The binder covered a mostly helical surface of a DUF2764 domain-containing protein from Eubacteriales, together with neighboring loops, one of them near the N-terminus. This surface mixed aromatic and aliphatic side chains with charges of both signs. The binder was an antibody Fv, numbered here sequentially along each chain. All structures and binding outcomes were computed by a model, and none was measured.

Target sequence: MAAYYLVAQLPSLDGLGERAPLPITEERFLQLCQSLLSKKAQRGLRWLTLAPPRRLESTGLALVDAWNAGERKLRLALGKVRAERMKKPFDAQDGDFPAEMLKAARTAADMENPMAAEHFLCSYRLAFLDTLRPMDPFSEDAVFYYGLKLKLMARMRQFDAQAGREAYQNIYDSILRKERLEVLS

Starting design: VH: EVKLVESGGGLVKPGGSLKLSCAASGFLFLVFKMSWVRQTPEKRLEWVVSISSYRSTNYLDSVKGRFTVSRDNARNILYLQMTSLRSEDTAMYFCARAALMKKGPYEGLGVWGAGTSVTVSS VL: DVLMTQTPLSLPVSLGDQASISCRSSQTLLYINGNNYLDWFLQKPGQSPKLLIYKASNRASGVPDRFSGSGSGTDFTLKISRVEAEDLGVYYCFQDLQYPYTFGGGTKLEIK

This is the structural model for those sequences.
Amino acid sequence: MAAYYLVAQLPSLDGLGERAPLPITEERFLQLCQSLLSKKAQRGLRWLTLAPPRRLESTGLALVDAWNAGERKLRLALGKVRAERMKKPFDAQDGDFPAEMLKAARTAADMENPMAAEHFLCSYRLAFLDTLRPMDPFSEDAVFYYGLKLKLMARMRQFDAQAGREAYQNIYDSILRKERLEVLS
Amino acid sequence: EVKLVESGGGLVKPGGSLKLSCAASGFLFLVFKMSWVRQTPEKRLEWVVSISSYRSTNYLDSVKGRFTVSRDNARNILYLQMTSLRSEDTAMYFCARAALMKKGPYEGLGVWGAGTSVTVSS
Amino acid sequence: DVLMTQTPLSLPVSLGDQASISCRSSQTLLYINGNNYLDWFLQKPGQSPKLLIYKASNRASGVPDRFSGSGSGTDFTLKISRVEAEDLGVYYCFQDLQYPYTFGGGTKLEIK
């Protein structure tokens, strides 16, 4: 109810391909929230990050708390897998994690580069966030759900843009190195 | 071993309904985009629908409103509910999974099942 | 929609010949990450399609090195350096850059 006008202004993120342009920027999303979200709920926007708070404390927002709990556990699973590969102790057992989360952490660790691992983990994070989808699509929780989803989808596109810039720069640097060798010879 | 097994095909009259299933095993099903692809009797391949790990769906226009894709991540099953079937829906229906490579994730149709046949005829 | 045009429709060869199949898209398949979202599949008789080449030029696992893909943007080529009997079947190009995802019409590789 309190977020009805805001939700009506948000373009759908459903049906978008992973490589399709996003219909809204994070900046525009925040502008709409500042204009149409209650001042009390606006204070919750500071918690819309992909990194949970360092301390284990409630934000007062059920969706955000559930997201933070899941993300914190995933980071522990990733830390556990890294410790195993370094043959170092880690203060957690396999049974402390959902089986699928531990499989995801091990799959990510098997990837040859960090960009590939982050792309894979975004797919896991989106699947996890989907399990938190609010029953009421016009609730304040639905706005925070939308914000987190937008951040994850934007992050994937940022990785794609970064990969493209790196590929271009490597070509450019190779050309410059060849030109330098020709000048010196 | 990565495995996809389709079932639920058959003969149905125009206007009828069928529900296809694809049982998946040997991989972490919940993180993969899944697709249905059909092959017509003329051997043309046609992408029908995809569903992401977060249940975002995209349909071929000619099936939109008639076909519904869904996934059960707990049971590792992909479904295709088909209604208002037409003769042009006659095809072999394949379940397909996006590929995952150690050098980086890519999408596409990396793993295919053997297919299940759907015939729409009077 | 992205139209995918394959040529030739039928390619008769002798074993040991080089074969070349063309695929042209109506729009660029090059994405901002530097990849061309063009795949090649082989469907042998009685089988489902199998991925041969992904992202224009990368061989899928288990695909012999006599298969190579090249091209960028809208013009792509699949080459087989020495055709073997197991290579016979129908080859399809495919784009998954944008919905609806689309296949080419196929190229049947067959013995002369």

Each mutant was made from, and compared with, the best design up to that point, called the working design.

Heavy N58S shortened an asparagine that lay against target G15 and hydrogen-bonded to its backbone. The predicted effect on binding was neutral, and N58 stayed. Serine only grazed G15, while heavy P105 gained contact with target F120. The hydrogen bond appeared dispensable.

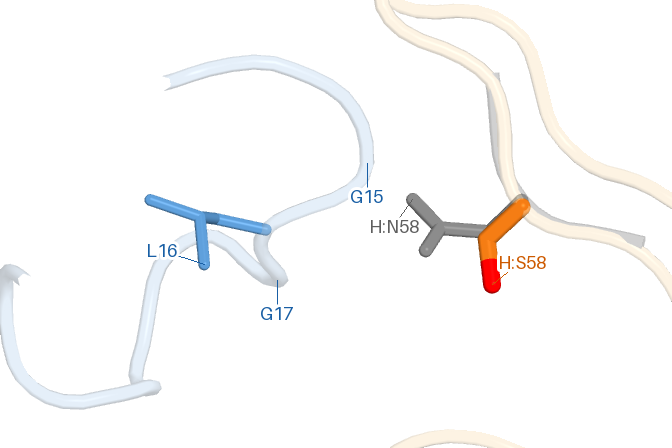
Heavy N58S near target G15, L16 and G17, with the old side chain in gray, the new one in orange and target residues in blue. In every panel, a dashed line is a polar contact in that particular model; a bond that most other predictions lack is treated as absent in the text.

Heavy R55M replaced an arginine that formed a salt bridge with target D130 but sat near the like-charged target R133. Against the working design, this mutant ranked lower for predicted binding. Methionine scarcely reached D130, and heavy Y54 also lost contact with that residue. The salt bridge probably outweighed any repulsion from R133.

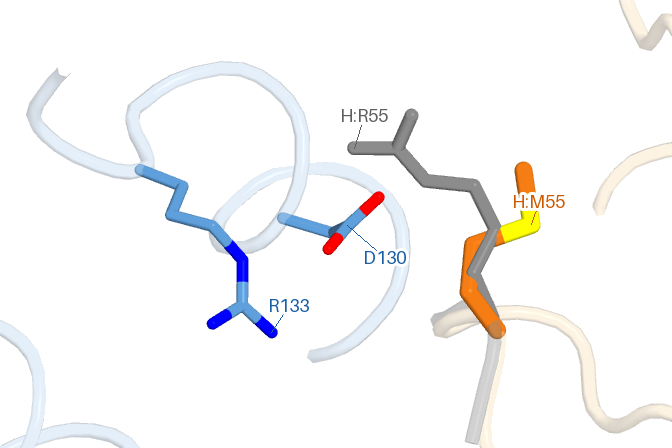
Heavy R55M with target D130 and R133.

Heavy S53K put lysine in place of a serine hydrogen-bonded to the backbone of target S123. Predicted affinity was far lower. The mutant could not be placed reliably on the target, so its contacts were unknown. A long, charged side chain may not have fitted so close to the helix.

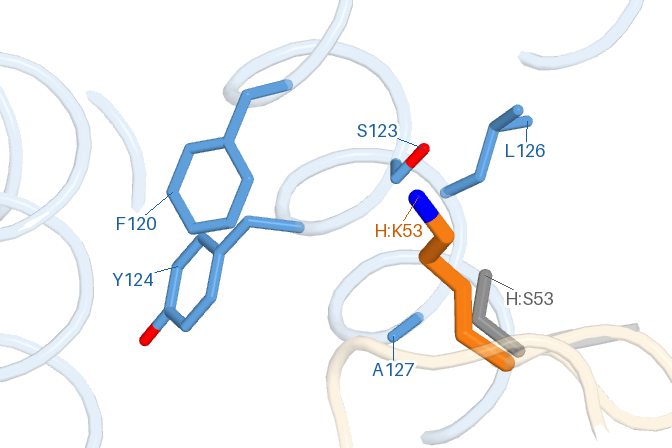
Heavy S53K laid onto the earlier pose, with target F120, S123, Y124, L126 and A127.

Heavy Y54D removed a ring that rested on target L126, D130 and K149. The predicted outcome was a large loss of affinity, again without a dependable pose. Aspartate would have given up the ring's packing surface and brought a negative charge near D130.

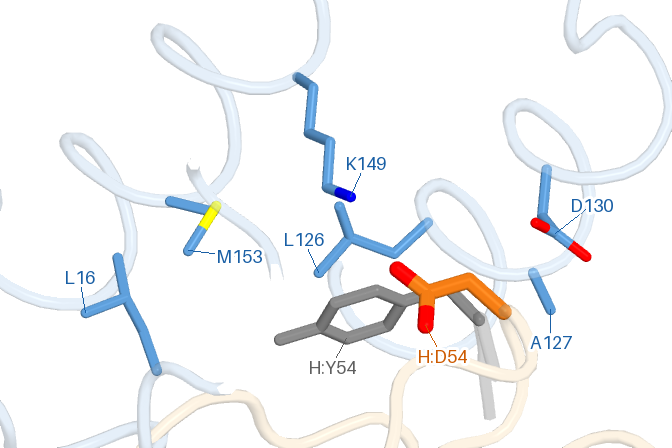
Heavy Y54D laid onto the earlier pose, with target L16, L126, A127, D130, K149 and M153.

Heavy E107D shortened a glutamate that lay against the similarly charged target E18. The modelled effect on binding was favorable, and the mutant became the working design. Aspartate formed a salt bridge with target R19, and the light L97 backbone gained a hydrogen bond to the same arginine. Removing one methylene apparently positioned the charge better for R19.

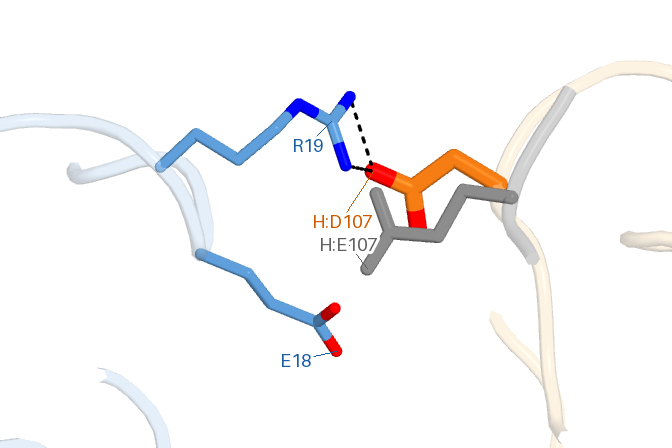
Heavy E107D with target E18 and R19.

Heavy S53D introduced an acid where serine now only brushed target S123 and A127. The mutant ranked far below the working design for predicted binding. Aspartate pressed against A127, and the light L97 bond to target R19 disappeared. Together with the lysine result, this suggested a site intolerant of added bulk or of either charge.

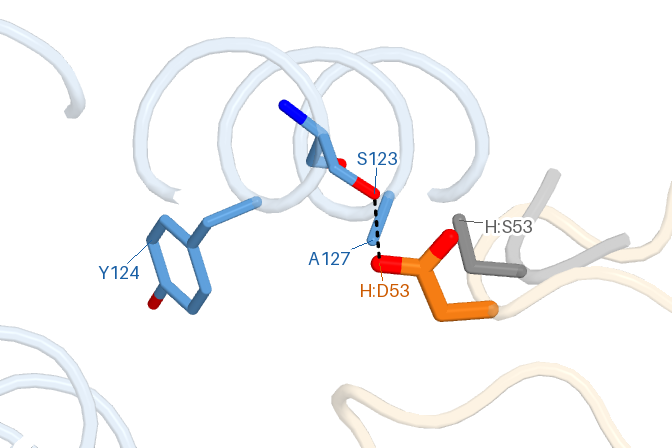
Heavy S53D with target S123, Y124 and A127.

Heavy M101D replaced a methionine in marginal contact with target M111. Predicted affinity was higher, and the mutation was carried forward. Aspartate made equally little contact, and the light L97 bond to target R19 was lost, so the contacts did not explain the gain.

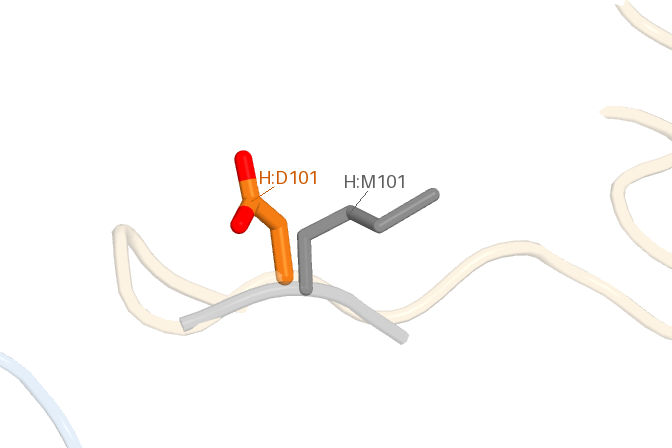
Heavy M101D, with no target residue close enough to be drawn.

Heavy P105L exchanged a proline resting on target F120 for leucine. The prediction was a gain of affinity, and L105 joined D101 and D107 in the working design. Leucine kept the F120 contact, and heavy L100 now met that ring too. Heavy S53 and the heavy V31 backbone gained hydrogen bonds to target S123. Fuller hydrophobic packing around F120 may have seated the neighboring loops better.

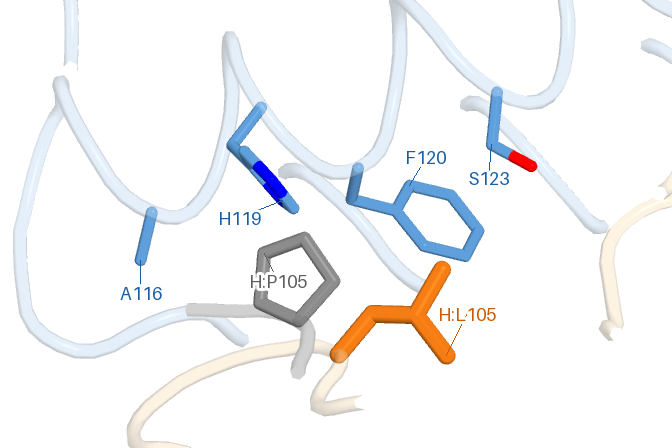
Heavy P105L with target A116, H119, F120 and S123.

Light Y37K replaced a tyrosine lying against target R19. Its predicted effect on binding was unfavorable. Lysine still touched R19 but placed a positive charge beside it, the likely cause of the loss. A hydrogen bond to target D160 also passed from light N33 to light Y31.

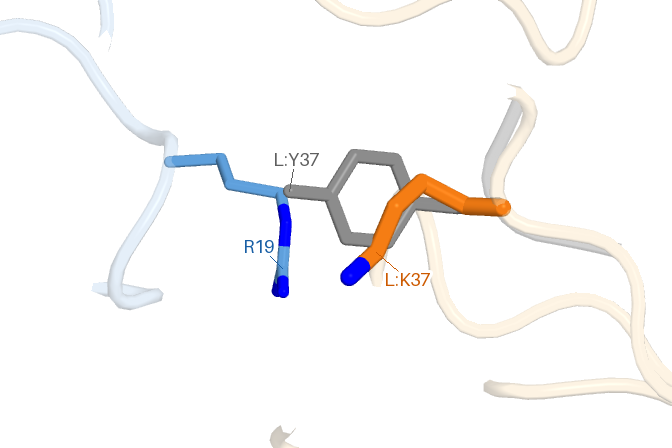
Light Y37K with target R19.

Light Y31E changed a tyrosine that contacted target R19 and D160 and hydrogen-bonded to the R19 backbone. This mutant ranked below the working design for modelled binding. Glutamate kept only the packing against R19. Light I32 lost target D160 and A161, and heavy L105 lost target F120, although heavy L100 reached target M111. The ring probably bridged R19 and D160 in a way that an acid, repelled by D160, could not.

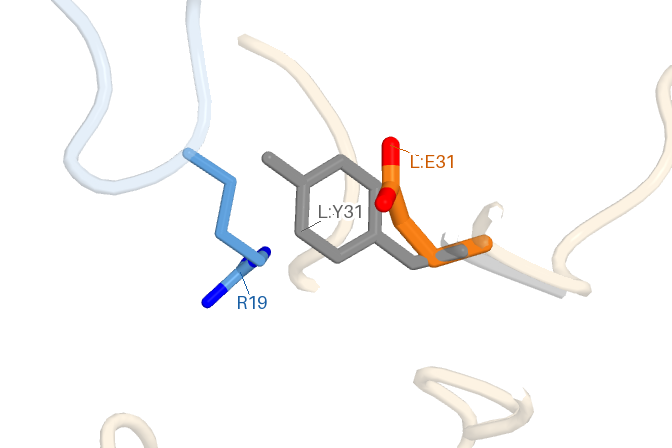
Light Y31E with target R19, the old binder laid onto the new pose.

Light D96Y altered a residue that held target R19 through its own backbone. Predicted affinity was similar, and D96 was retained. The hydrogen bond persisted, and the light L97 backbone added another to R19. A main-chain contact plausibly left this position fairly indifferent to its side chain.

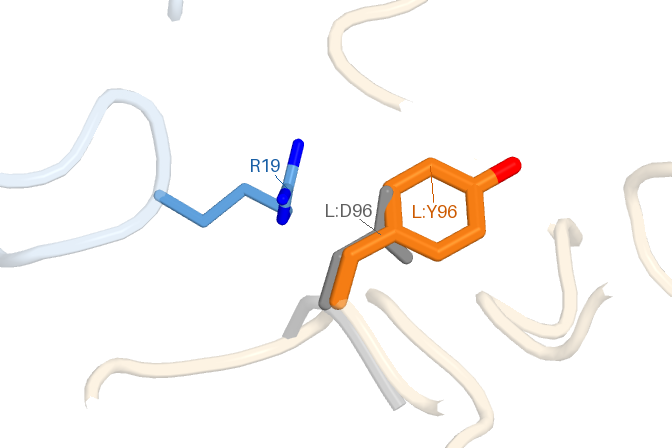
Light D96Y with target R19.

Heavy S56L replaced a serine hydrogen-bonded to the backbone of target G15. The computed outcome was a large loss of affinity. Leucine lay against target D14 without that bond, and heavy L100 lost target F120. The exposed backbone of this target loop seemed to need a small polar partner.

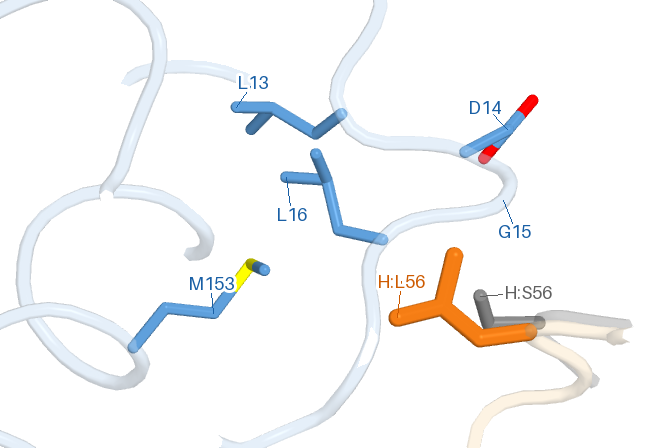
Heavy S56L with target L13, D14, G15, L16 and M153.

Heavy K102R changed a lysine that lay against target E112 and shared a backbone-to-backbone hydrogen bond with it. The effect on binding was predicted to be neutral, so K102 stayed. Arginine preserved both contacts and added a hydrogen bond to the target D110 backbone. The interactions common to both residues presumably mattered more than the extra bond.

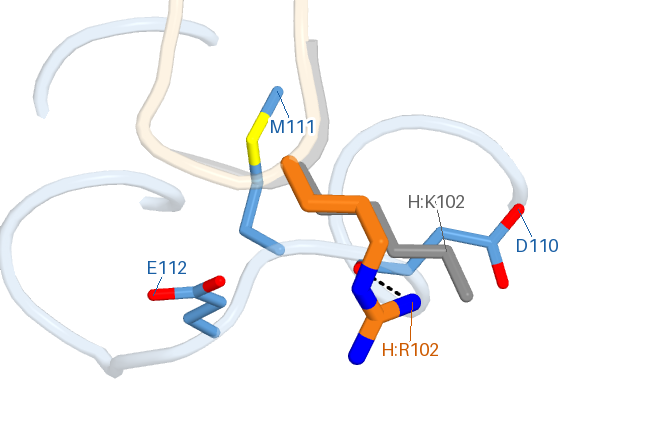
Heavy K102R with target D110, M111 and E112.

Heavy Y54Q substituted glutamine for the tyrosine on target L126, D130 and K149. Compared with the working design, it ranked lower for predicted binding. Glutamine touched all three, and its backbone hydrogen-bonded to target R133, but heavy V31 and S53 lost their bonds to target S123. As with aspartate, the result suggested that a smaller polar group could not replace the broad ring.

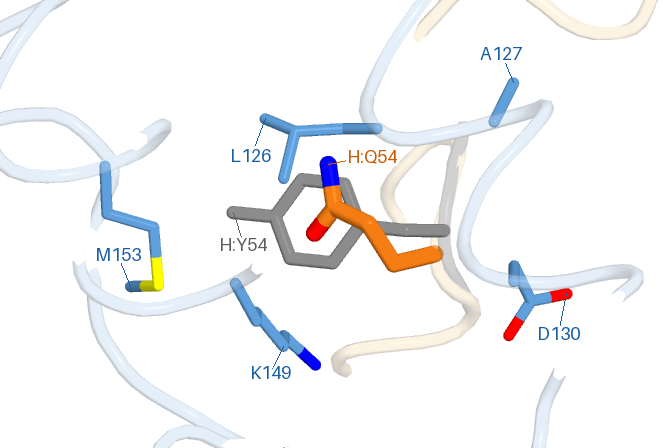
Heavy Y54Q with target L126, A127, D130, K149 and M153.

Heavy G104L added a side chain to a glycine that skimmed target M111 and A116. Predicted affinity was lower. Leucine barely reached M111, heavy L100 lost target F120, and packing on target E112 shifted from heavy K102 to heavy K103. Heavy N58 regained its bond to target G15. The added bulk probably disturbed CDR-H3 without supplying useful contact.

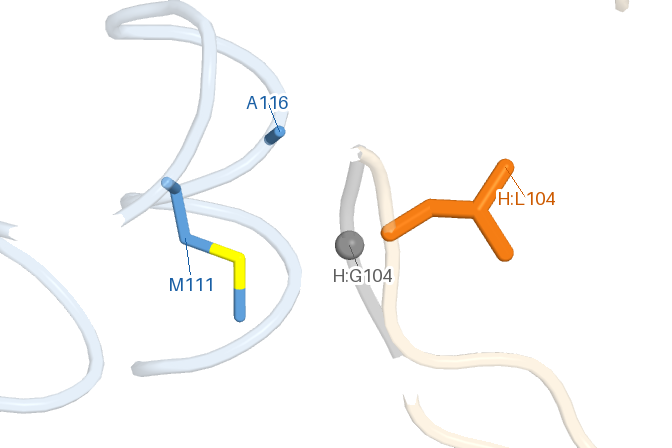
Heavy G104L with target M111 and A116.

Heavy G104H placed histidine at the same glycine beside target M111 and A116. The prediction was a loss of affinity. Histidine only grazed both residues, and heavy L100 again lost target F120. Heavy K103 met target E112, while heavy K102 lost both its packing and its backbone bond there. Two chemically different replacements thus pointed to a loop shape that depended on glycine's small size or flexibility.

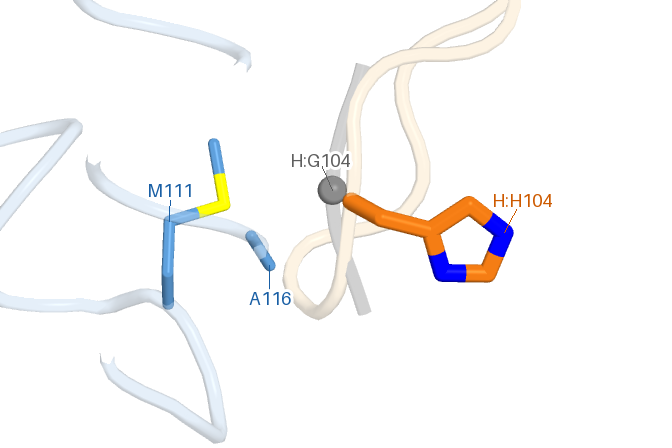
Heavy G104H with target M111 and A116.

The best design overall carried heavy M101D, P105L and E107D. It ranked far above the starting design for predicted binding, and its interface was modelled with confidence.

Final design: VH: EVKLVESGGGLVKPGGSLKLSCAASGFLFLVFKMSWVRQTPEKRLEWVVSISSYRSTNYLDSVKGRFTVSRDNARNILYLQMTSLRSEDTAMYFCARAALDKKGLYDGLGVWGAGTSVTVSS VL: DVLMTQTPLSLPVSLGDQASISCRSSQTLLYINGNNYLDWFLQKPGQSPKLLIYKASNRASGVPDRFSGSGSGTDFTLKISRVEAEDLGVYYCFQDLQYPYTFGGGTKLEIK

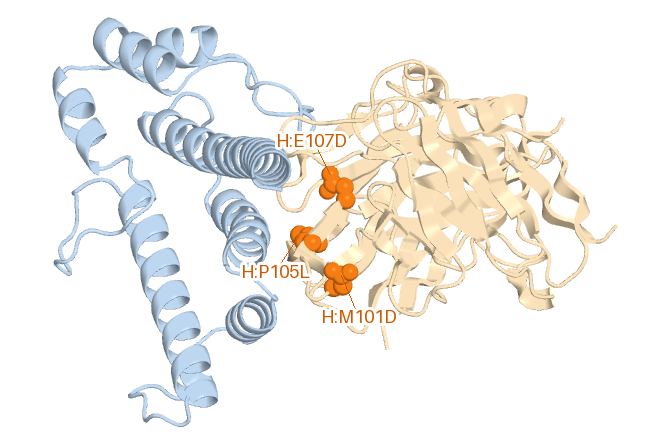
The final complex, with the target in pale blue, the binder in pale orange and side chains that differ from the start as orange spheres.

On the target's helices, the predictions favored hydrophobic cover for F120, supplied by heavy V31, L100 and L105, with leucine preferred to proline at heavy 105. Heavy L28 and L30 extended the packing toward target E100, A104 and Y124, although neither was varied. CDR-H2 did best with small polar serines at heavy 53 and 56, facing target S123 and G15, an aromatic ring at heavy 54, and a positive charge at heavy 55 for target D130.

Around target R19, the predictions favored a short acid at heavy 107 and tyrosines at light 31 and 37. They also preferred glycine at heavy 104 and, for unclear reasons, aspartate at heavy 101. Heavy 58, heavy 102 and light 96 each tolerated the one substitution tried. The changes to avoid were larger or charged residues at heavy 53, bulk at heavy 56 or 104, loss of the tyrosine rings or the D130 salt bridge, and positive charge beside target R19.